Reading an Antibody Interface on a BolA-Family Protein, One Mutant at a Time

An aspartate on a helix is the most distinctive residue of this site. Its neighbours are mostly greasy or uncharged, yet it draws the starting antibody's only salt bridge. The target is a BolA family transcriptional regulator from Halomicrobium, and the sequence shown may be one domain of it. The binder is an antibody Fv made of two chains, VH and VL.

Target sequence: MDTDEIERLIEAGIDGADATVTISHGTAEDDHYAARVVAPAFEGESLVDRHQRVYDALDGHMTTDIHAIEIETYTPGEAD

Starting design, VH then VL: VH: DVQLQESGPGLVKPSQSLSLTCTVTGYSITSENLWNWIRQFPGNELEWMGYIAFDGETRYNPSLKSRISITRDTSKNQFFLQLNPVTTEDTATYYCARLSLVGLYFDYWGQGTLVTVSA VL: DIKMTQSPSLMSASPGEKVTMTCSASSSVSYLYWYQQKPRSSPKPWIYLVSNLVSGVPARFSGSGSGTSYSLTISSMEAEDAATYYCQQGNLYTSTFGAGTKLEIK

Residues are numbered sequentially along each chain as shown, not by an antibody scheme. The aspartate is the target's D49. VH R59 forms the salt bridge with it, and VL Y93 hydrogen-bonds to it. Around it, VH F54 packs on L47, VH L101 on H51, and VL L92 on V48, H51, Q52 and Y55. Further out, VH V102 lies against the strand residues A68 and E70, while VL Y31, L49 and V50 cover the loop residues M62 and T63.

Structures and outcomes alike are computed here, not measured, so take every gain or loss as a model's forecast. Whether any of these designs really binds is unknown. Each mutant is compared with the working design, the best so far, and its edits are carried forward only if the modelled interface improves.

What happens when VH V102 in CDR-H3 becomes an acid and VL V54 in CDR-L2 is trimmed, as V102E/V54A?
Result: The modelled interface stays about level, and the working design is unchanged. V102 packs on the target's A68 and E70. E102 packs on I69 and E70 instead and gains a backbone-to-backbone hydrogen bond with I69, but it also brings a negative charge close to E70, which may offset the gain. VL residue 54 has no steady target contact before or after.

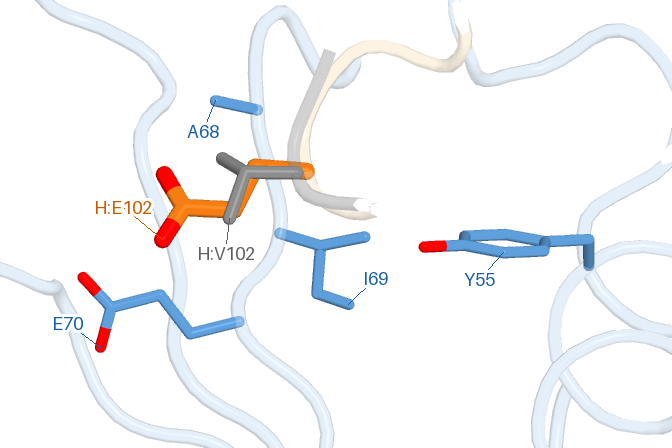
VH V102E with the target's Y55, A68, I69 and E70; the old side chain is gray, the new one orange and the target's residues blue. Dashes in these pictures mark polar contacts in a single prediction; the discussion ignores those that don't recur across predictions.

Can the tip of CDR-H3 take a charge? This mutant pairs VH L101E with VL Y48F, a framework edit.
Result: The modelled interface deteriorates, so neither edit is kept. L101 packs on the target's H51, and its backbone hydrogen-bonds to Y55. E101 keeps the backbone bond and adds a hydrogen bond to H51, but the greasy packing is gone. VL F48 now packs on H67, which Y48 only grazes, and VL Y93 adds packing on V48. A likely reason for the drop is that a charged side chain is a poor substitute for a greasy one here, though the pair was not separated.

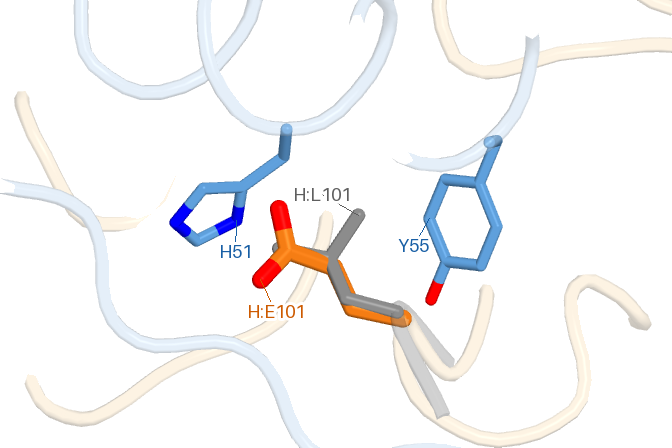
VH L101E with the target's H51 and Y55.

What does a larger aromatic do in CDR-H2, alongside a longer polar side chain in CDR-H3? The edits are VH F54W/G103Q.
Result: The modelled interface improves, and both edits join the working design. F54 packs on the target's L47 alone, whereas W54 spreads over L47, V48 and H51. G103 has no steady contact, while Q103 packs on A68. VH V102 also gains a backbone-to-backbone hydrogen bond with I69. Tryptophan's broader surface plausibly helps, but the two edits arrive together and share the credit.

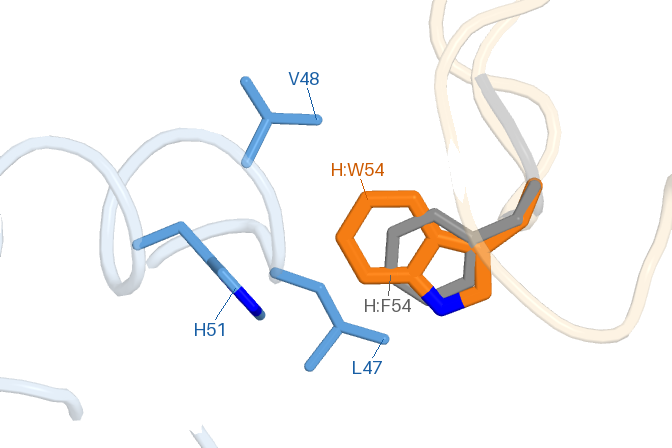
VH F54W with the target's L47, V48 and H51.

Does the first light-chain loop prefer grease to a small polar group? VL S30L in CDR-L1 is tried with VL S51G in CDR-L2.
Result: Little changes overall, and the working design stands. S30 hydrogen-bonds to the target's D59; L30 gives that up and only brushes G60 and T63. S51 touches T64 lightly, and G51 has no steady contact. The lost hydrogen bond appears to matter little to the prediction, perhaps because it is a small part of the interface.

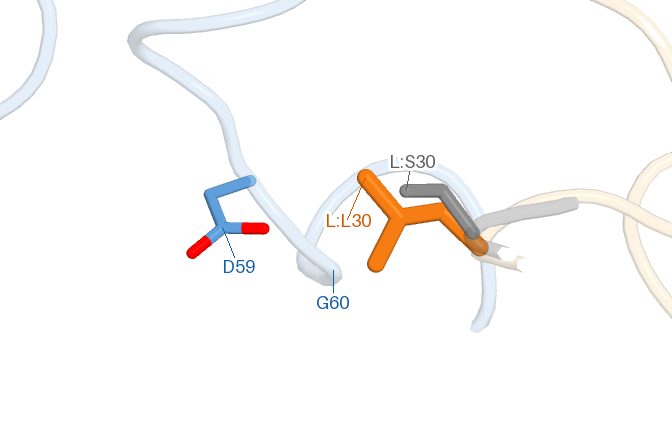
VL S30L with the target's D59 and G60.

What if VH 54 and 103 return to their starting residues while VL V50 in CDR-L2 shrinks? The mutant is VH W54F/Q103G with VL V50A.
Result: The modelled interface deteriorates, and the working design keeps W54, Q103 and V50. F54 falls back to L47 alone, losing the target's V48 and H51. G103 loses A68, A50 loses the packing that V50 has on T63, and VH V102 loses its backbone bond with I69. VL Y31 gains a hydrogen bond to the backbone of Y55. Lost packing is the simplest explanation, but the share due to each edit is unknown.

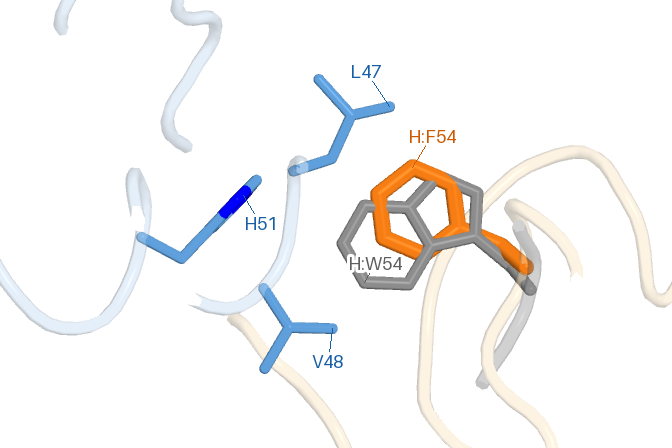
VH W54F with the target's L47, V48 and H51.

Can a positive charge stand in for leucine near the end of CDR-H3? VH L104R is combined with VL S30N.
Result: The prediction is about even, and neither edit is adopted. Both L104 and R104 pack on the target's Y55, perhaps because arginine's long carbon chain can also offer packing surface. N30 keeps the hydrogen bond of S30 to D59 and packs on it too. VL Y31 gains hydrogen bonds to the backbones of G60 and M62. These additions bring no clear predicted benefit.

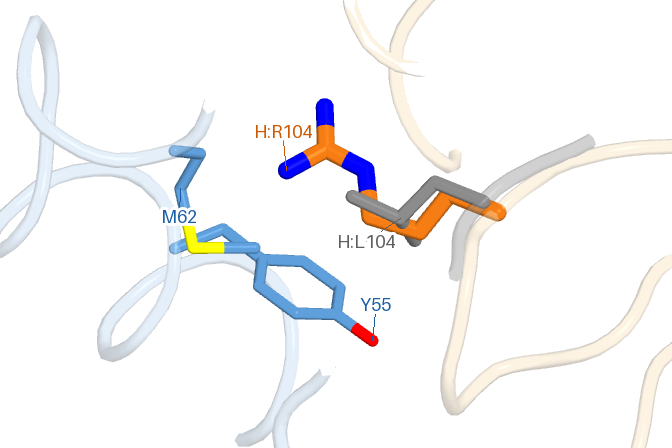
VH L104R with the target's Y55 and M62.

How does a large aromatic sit against the target's strand, and can a lysine replace a tyrosine in CDR-L1? The edits are VH V102F and VL Y31K.
Result: Again there is no real change, and the working design stays put. F102 keeps the backbone bond with I69 and the packing on A68 and E70, and adds packing on H32 and I69. K31 swaps the packing of Y31 on M62 and T63 for a salt bridge with D59. Meanwhile VH L101 loses its packing on H51. Gains and losses may simply cancel.

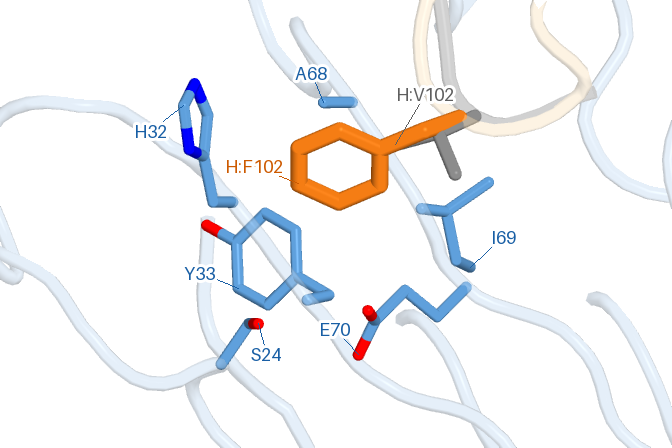
VH V102F with the target's S24, H32, Y33, A68, I69 and E70.

What follows from three heavy-chain edits at once: E32I in CDR-H1, T58I in CDR-H2 and V102S in CDR-H3?
Result: The modelled interface improves, and all three edits are carried forward. E32 has no steady contact, while I32 packs on the target's H51. S102 gives up the packing of V102 on A68 but keeps E70 and the backbone bond with I69. Residue 58 makes no steady contact either way, and VH E57 gains packing on V48. Trading an idle charge for a greasy side chain beside H51 is a plausible help, yet no variant isolates it.

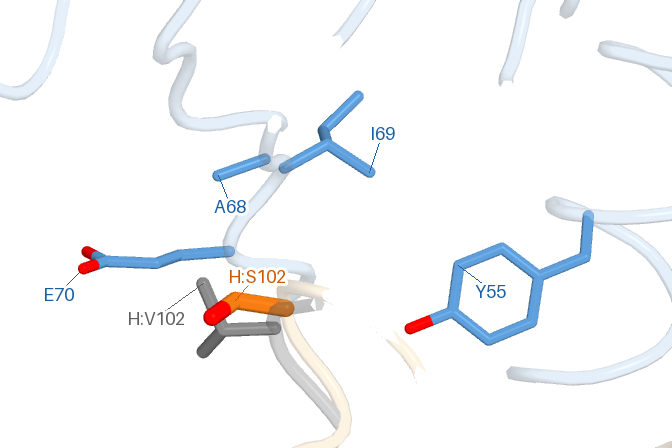
VH V102S with the target's Y55, A68, I69 and E70.

Would a tyrosine serve as well as leucine in the middle of CDR-L3? VL L92Y is tried with VL Y31F.
Result: The modelled interface deteriorates sharply, and both edits are dropped. L92 packs on the target's V48, H51, Q52 and Y55, and its backbone hydrogen-bonds to Q52. Y92 keeps only packing on Q52. F31 still packs on M62 but loses T63, and VH E57 loses V48. The bulkier, more polar tyrosine probably suits this greasy spot poorly, although the Y31 edit may contribute.

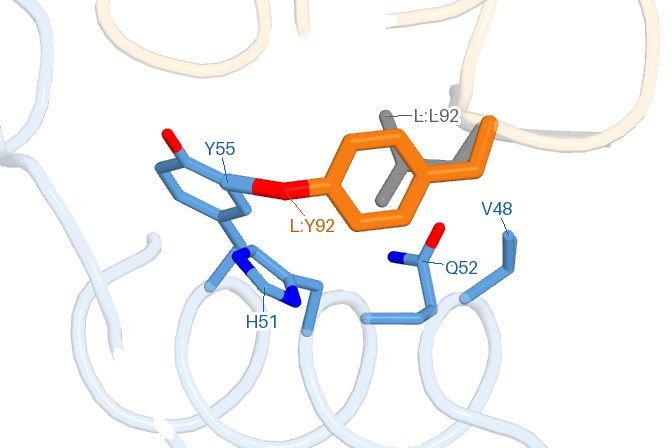
VL L92Y with the target's V48, H51, Q52 and Y55.

Can charges be placed in both first loops, with VH L34D and VL S30R?
Result: The prediction falls a long way, and the working design is retained. The model no longer settles on a dependable placement for the binder, so the mutant's contacts cannot be read. Beforehand, L34 only grazes the target's V48, and S30 only grazes D59 and T63. Those slight contacts do not explain so large a drop. An acid replacing a greasy residue may disturb the antibody itself, but that is a guess.

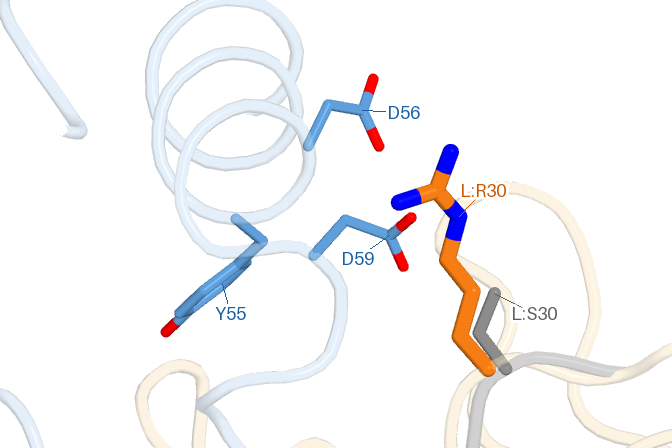
VL S30R, laid onto the earlier design's pose, with the target's Y55, D56 and D59.

Do two more aromatics add useful surface? The mutant is VH I32Y/D55F, in CDR-H1 and CDR-H2.
Result: The modelled interface deteriorates despite some new contacts, and I32 and D55 remain. Y32 trades packing on the target's H51 for hydrogen bonds to H51 and to the backbone of I71. F55 packs on S46, L47 and V48, where D55 reaches L47 alone. But W54 loses V48, and L101 loses H51. The extra bulk may push good neighbours aside, even though E57 no longer sits close to the like-charged D49.

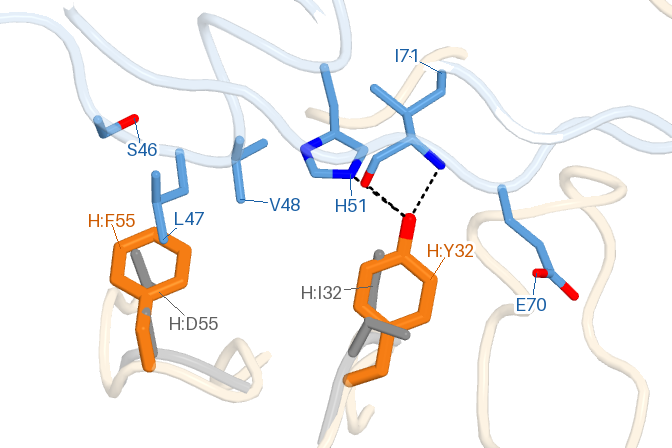
VH I32Y and D55F with the target's S46, L47, V48, H51, E70 and I71.

How much does the light chain need its tyrosines at 31 and 48? Both change in VL Y31S/Y48L.
Result: The modelled interface deteriorates, so both tyrosines stay. Y31 packs on the target's M62 and T63, and S31 has no steady contact. Y48 only grazes H67, and L48 does not hold even that. VL Y93 adds packing on V48 and D49, without rescuing the prediction. Serine is probably too small to cover the M62 and T63 patch, but the edits are not separated.

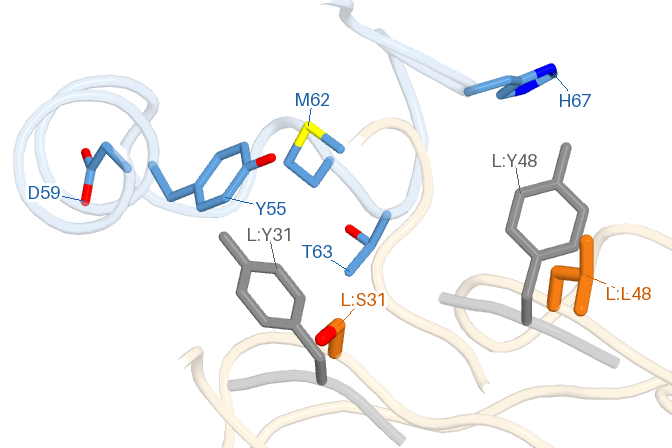
VL Y31S and Y48L with the target's Y55, D59, M62, T63 and H67.

Could tyrosine replace the tryptophan in CDR-H2 while isoleucine goes into CDR-H3? The edits are VH W54Y/S102I.
Result: The modelled interface deteriorates, leaving W54 and S102 in place. Y54 packs only on the target's L47, losing V48 and H51. I102 adds packing on A68 while keeping E70 and the backbone bond with I69. VH E57 loses V48. The smaller ring seems to cover less of the helix, and extra grease at 102 does not make up for it.

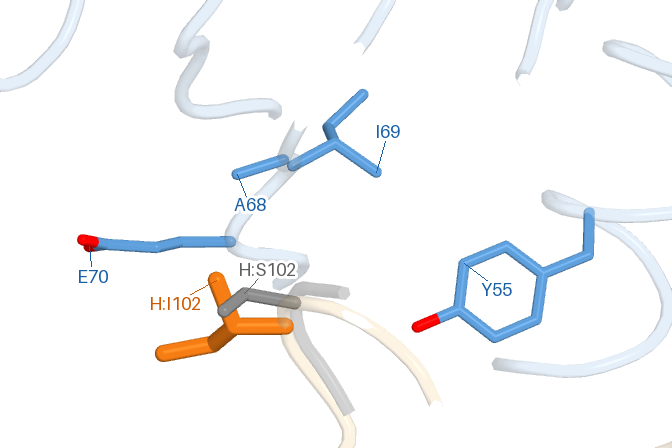
VH S102I with the target's Y55, A68, I69 and E70.

What if the VL tyrosine beside D49 is cut back while a CDR-H2 tyrosine grows? The mutant is VH Y51W with VL Y93N.
Result: The outcome is about the same, and nothing is adopted. Y93 hydrogen-bonds to the target's D49 and packs on Q52; N93 has no steady contact. W51 packs on V48, which Y51 merely grazes. The larger aromatic may compensate for what residue 93 gives up, but the pairing cannot prove it.

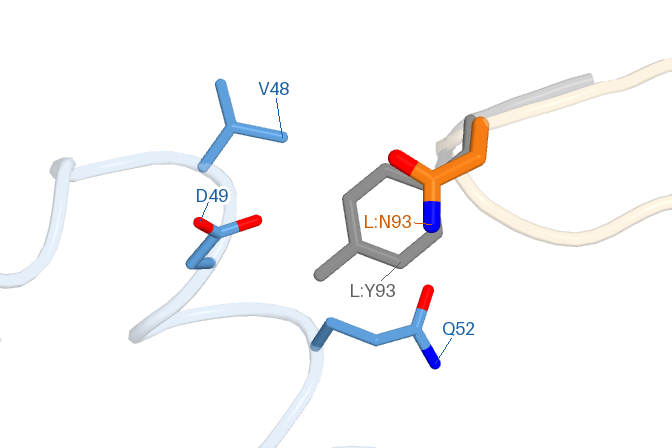
VL Y93N with the target's V48, D49 and Q52.

Can proline occupy VL position 92, with glutamine at VH 51? The edits are VH Y51Q and VL L92P.
Result: The modelled interface deteriorates badly, and both are rejected. P92 packs only on the target's Y55, losing V48, H51, Q52 and the backbone bond to Q52. Q51 has no steady contact, and VL Y93 swaps its bond with D49 for one to the backbone of V48. VH D55 gains a hydrogen bond to the backbone of L47, and VH L104 packs on M62. These do not offset the fall, which fits the loss of leucine's broad greasy contact.

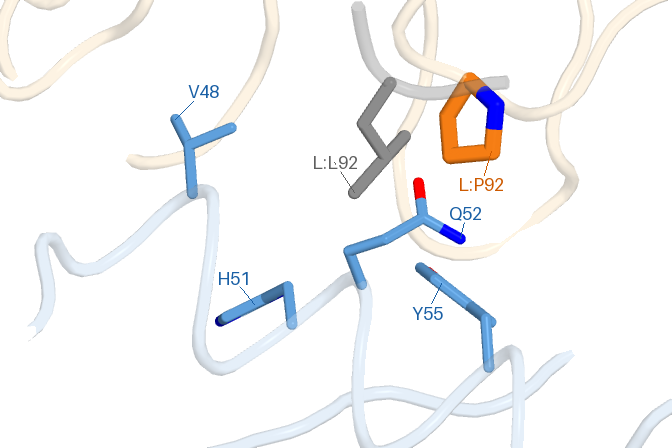
VL L92P with the target's V48, H51, Q52 and Y55.

What happens when VH D55 in CDR-H2 loses its charge and VL N91 in CDR-L3 becomes aromatic, as D55S/N91Y?
Result: The modelled interface improves, and both edits are carried forward. N91 only grazes the target's Q52; Y91 hydrogen-bonds to it and packs on Q52 and Y55. S55 packs on L47, as D55 does. VL N52 loses its packing on H67, and L92 loses its backbone bond to Q52, though not its packing. Tyrosine can offer both a ring and a polar group, which suits this pair of residues, but D55S may also contribute.

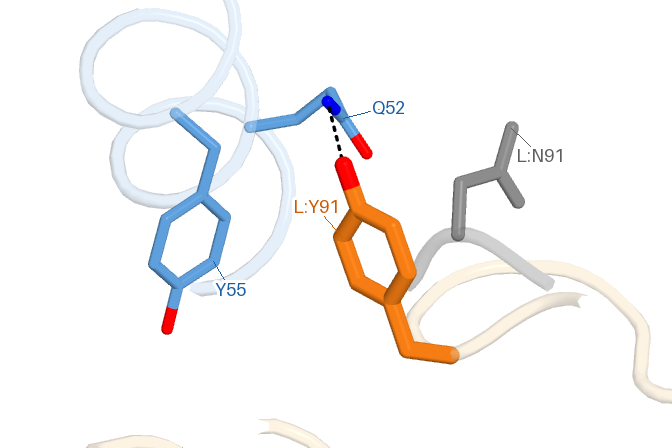
VL N91Y with the target's Q52 and Y55.

Can CDR-H3 be remodelled with a tyrosine next to a glycine, as VH L101Y/S102G?
Result: The modelled interface deteriorates sharply, and L101 and S102 are kept. The binder also sits differently on the target. In the new placement, Y101 packs on L47 and H51 and hydrogen-bonds to T73 and to the backbone of L47, and its own backbone bonds to H51. The backbone of G102 bonds to H51 and I71, replacing its bond with I69. The new contacts look plentiful but score poorly in prediction; a larger side chain beside a flexible glycine may not suit the original fit.

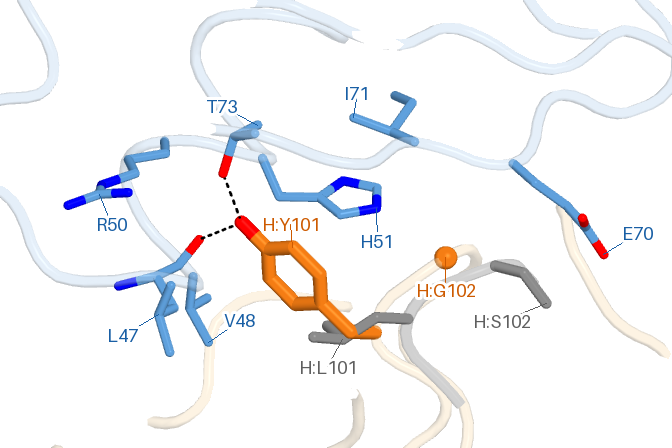
VH L101Y and S102G, with the old binder laid onto the new pose, and the target's L47, V48, R50, H51, E70, I71 and T73.

What if VH 55 and 103 go back to their starting residues, as S55D/Q103G?
Result: The modelled interface deteriorates by a large margin, so S55 and Q103 stay. Both S55 and D55 pack on the target's L47, so contacts at 55 do not explain the drop. G103 only grazes H67, where Q103 packs on A68. Elsewhere VL Y48 gains a hydrogen bond to the backbone of H67, and Y93 and N52 add packing on V48 and H67. Returning a charge beside greasy L47 may be costly, but the two edits are not separated.

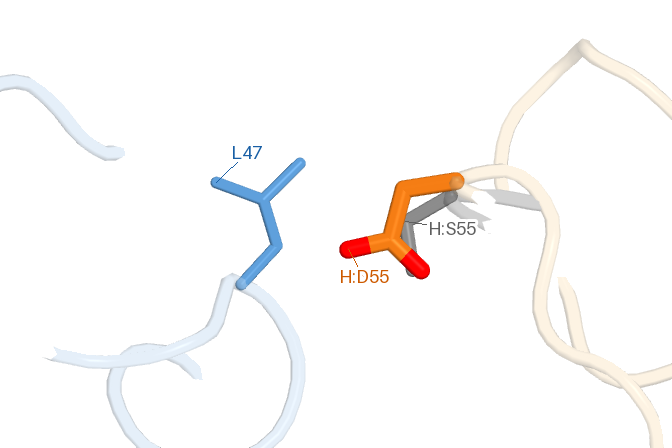
VH S55D with the target's L47.

The overall best is therefore the working design that holds D55S/N91Y. It differs from the start by VH E32I, F54W, D55S, T58I, V102S and G103Q, and by VL N91Y, and its interface is predicted to be far better than the starting one.

Final design, VH then VL: VH: DVQLQESGPGLVKPSQSLSLTCTVTGYSITSINLWNWIRQFPGNELEWMGYIAWSGEIRYNPSLKSRISITRDTSKNQFFLQLNPVTTEDTATYYCARLSLSQLYFDYWGQGTLVTVSA VL: DIKMTQSPSLMSASPGEKVTMTCSASSSVSYLYWYQQKPRSSPKPWIYLVSNLVSGVPARFSGSGSGTSYSLTISSMEAEDAATYYCQQGYLYTSTFGAGTKLEIK

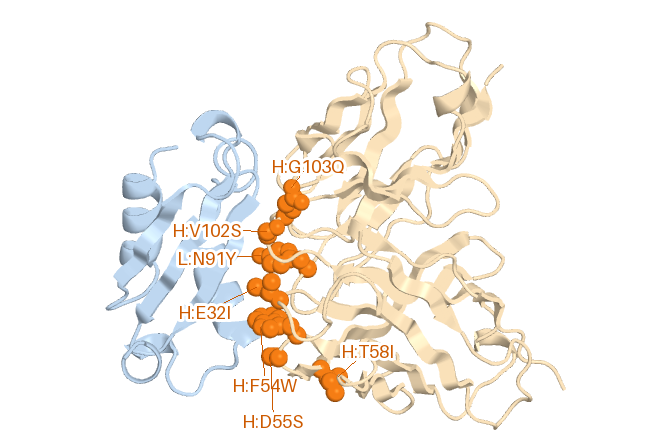
The whole final complex, with the target pale blue, the binder pale orange and the side chains that differ from the start shown as orange spheres.

What does this target want from a binder? The predictions favor a broad, mostly greasy surface against the helix around L47, V48, H51 and Y55. At VH 54 they favor tryptophan: phenylalanine and tyrosine both shrink back to L47, and every mutant carrying them in its place does worse. At VL 92 they favor leucine, since tyrosine and proline both lose V48 and H51 and both come with large drops. At VH 101 leucine also looks best, with glutamate and tyrosine each tied to a decline. All these edits had partners, so the pattern is suggestive, not proven.

Beside that core, the predictions favor a tyrosine at VL 91 to meet Q52 and Y55, a small uncharged serine at VH 55, and glutamine at VH 103 to cover A68. VH 102 is more forgiving: glutamate and phenylalanine roughly hold level, and serine sits in a mutant that improves. The backbone bond to I69 does not depend on one side chain. At VL 31, an aromatic or a long side chain seems preferable to serine, though lysine held level only alongside another edit.

Around D49, keeping VH R59 is sensible, because it pairs opposite charges, but this position was never varied. The bond from VL Y93 looks less essential, as losing it alongside Y51W left the prediction level.

What the predictions advise against is charge in place of grease at VH 101, bulk at VH 55, and any swap at VL 92 that gives up its spread across the helix. Nor is a longer list of contacts a promise of a better design: several mutants gained hydrogen bonds and still fell behind.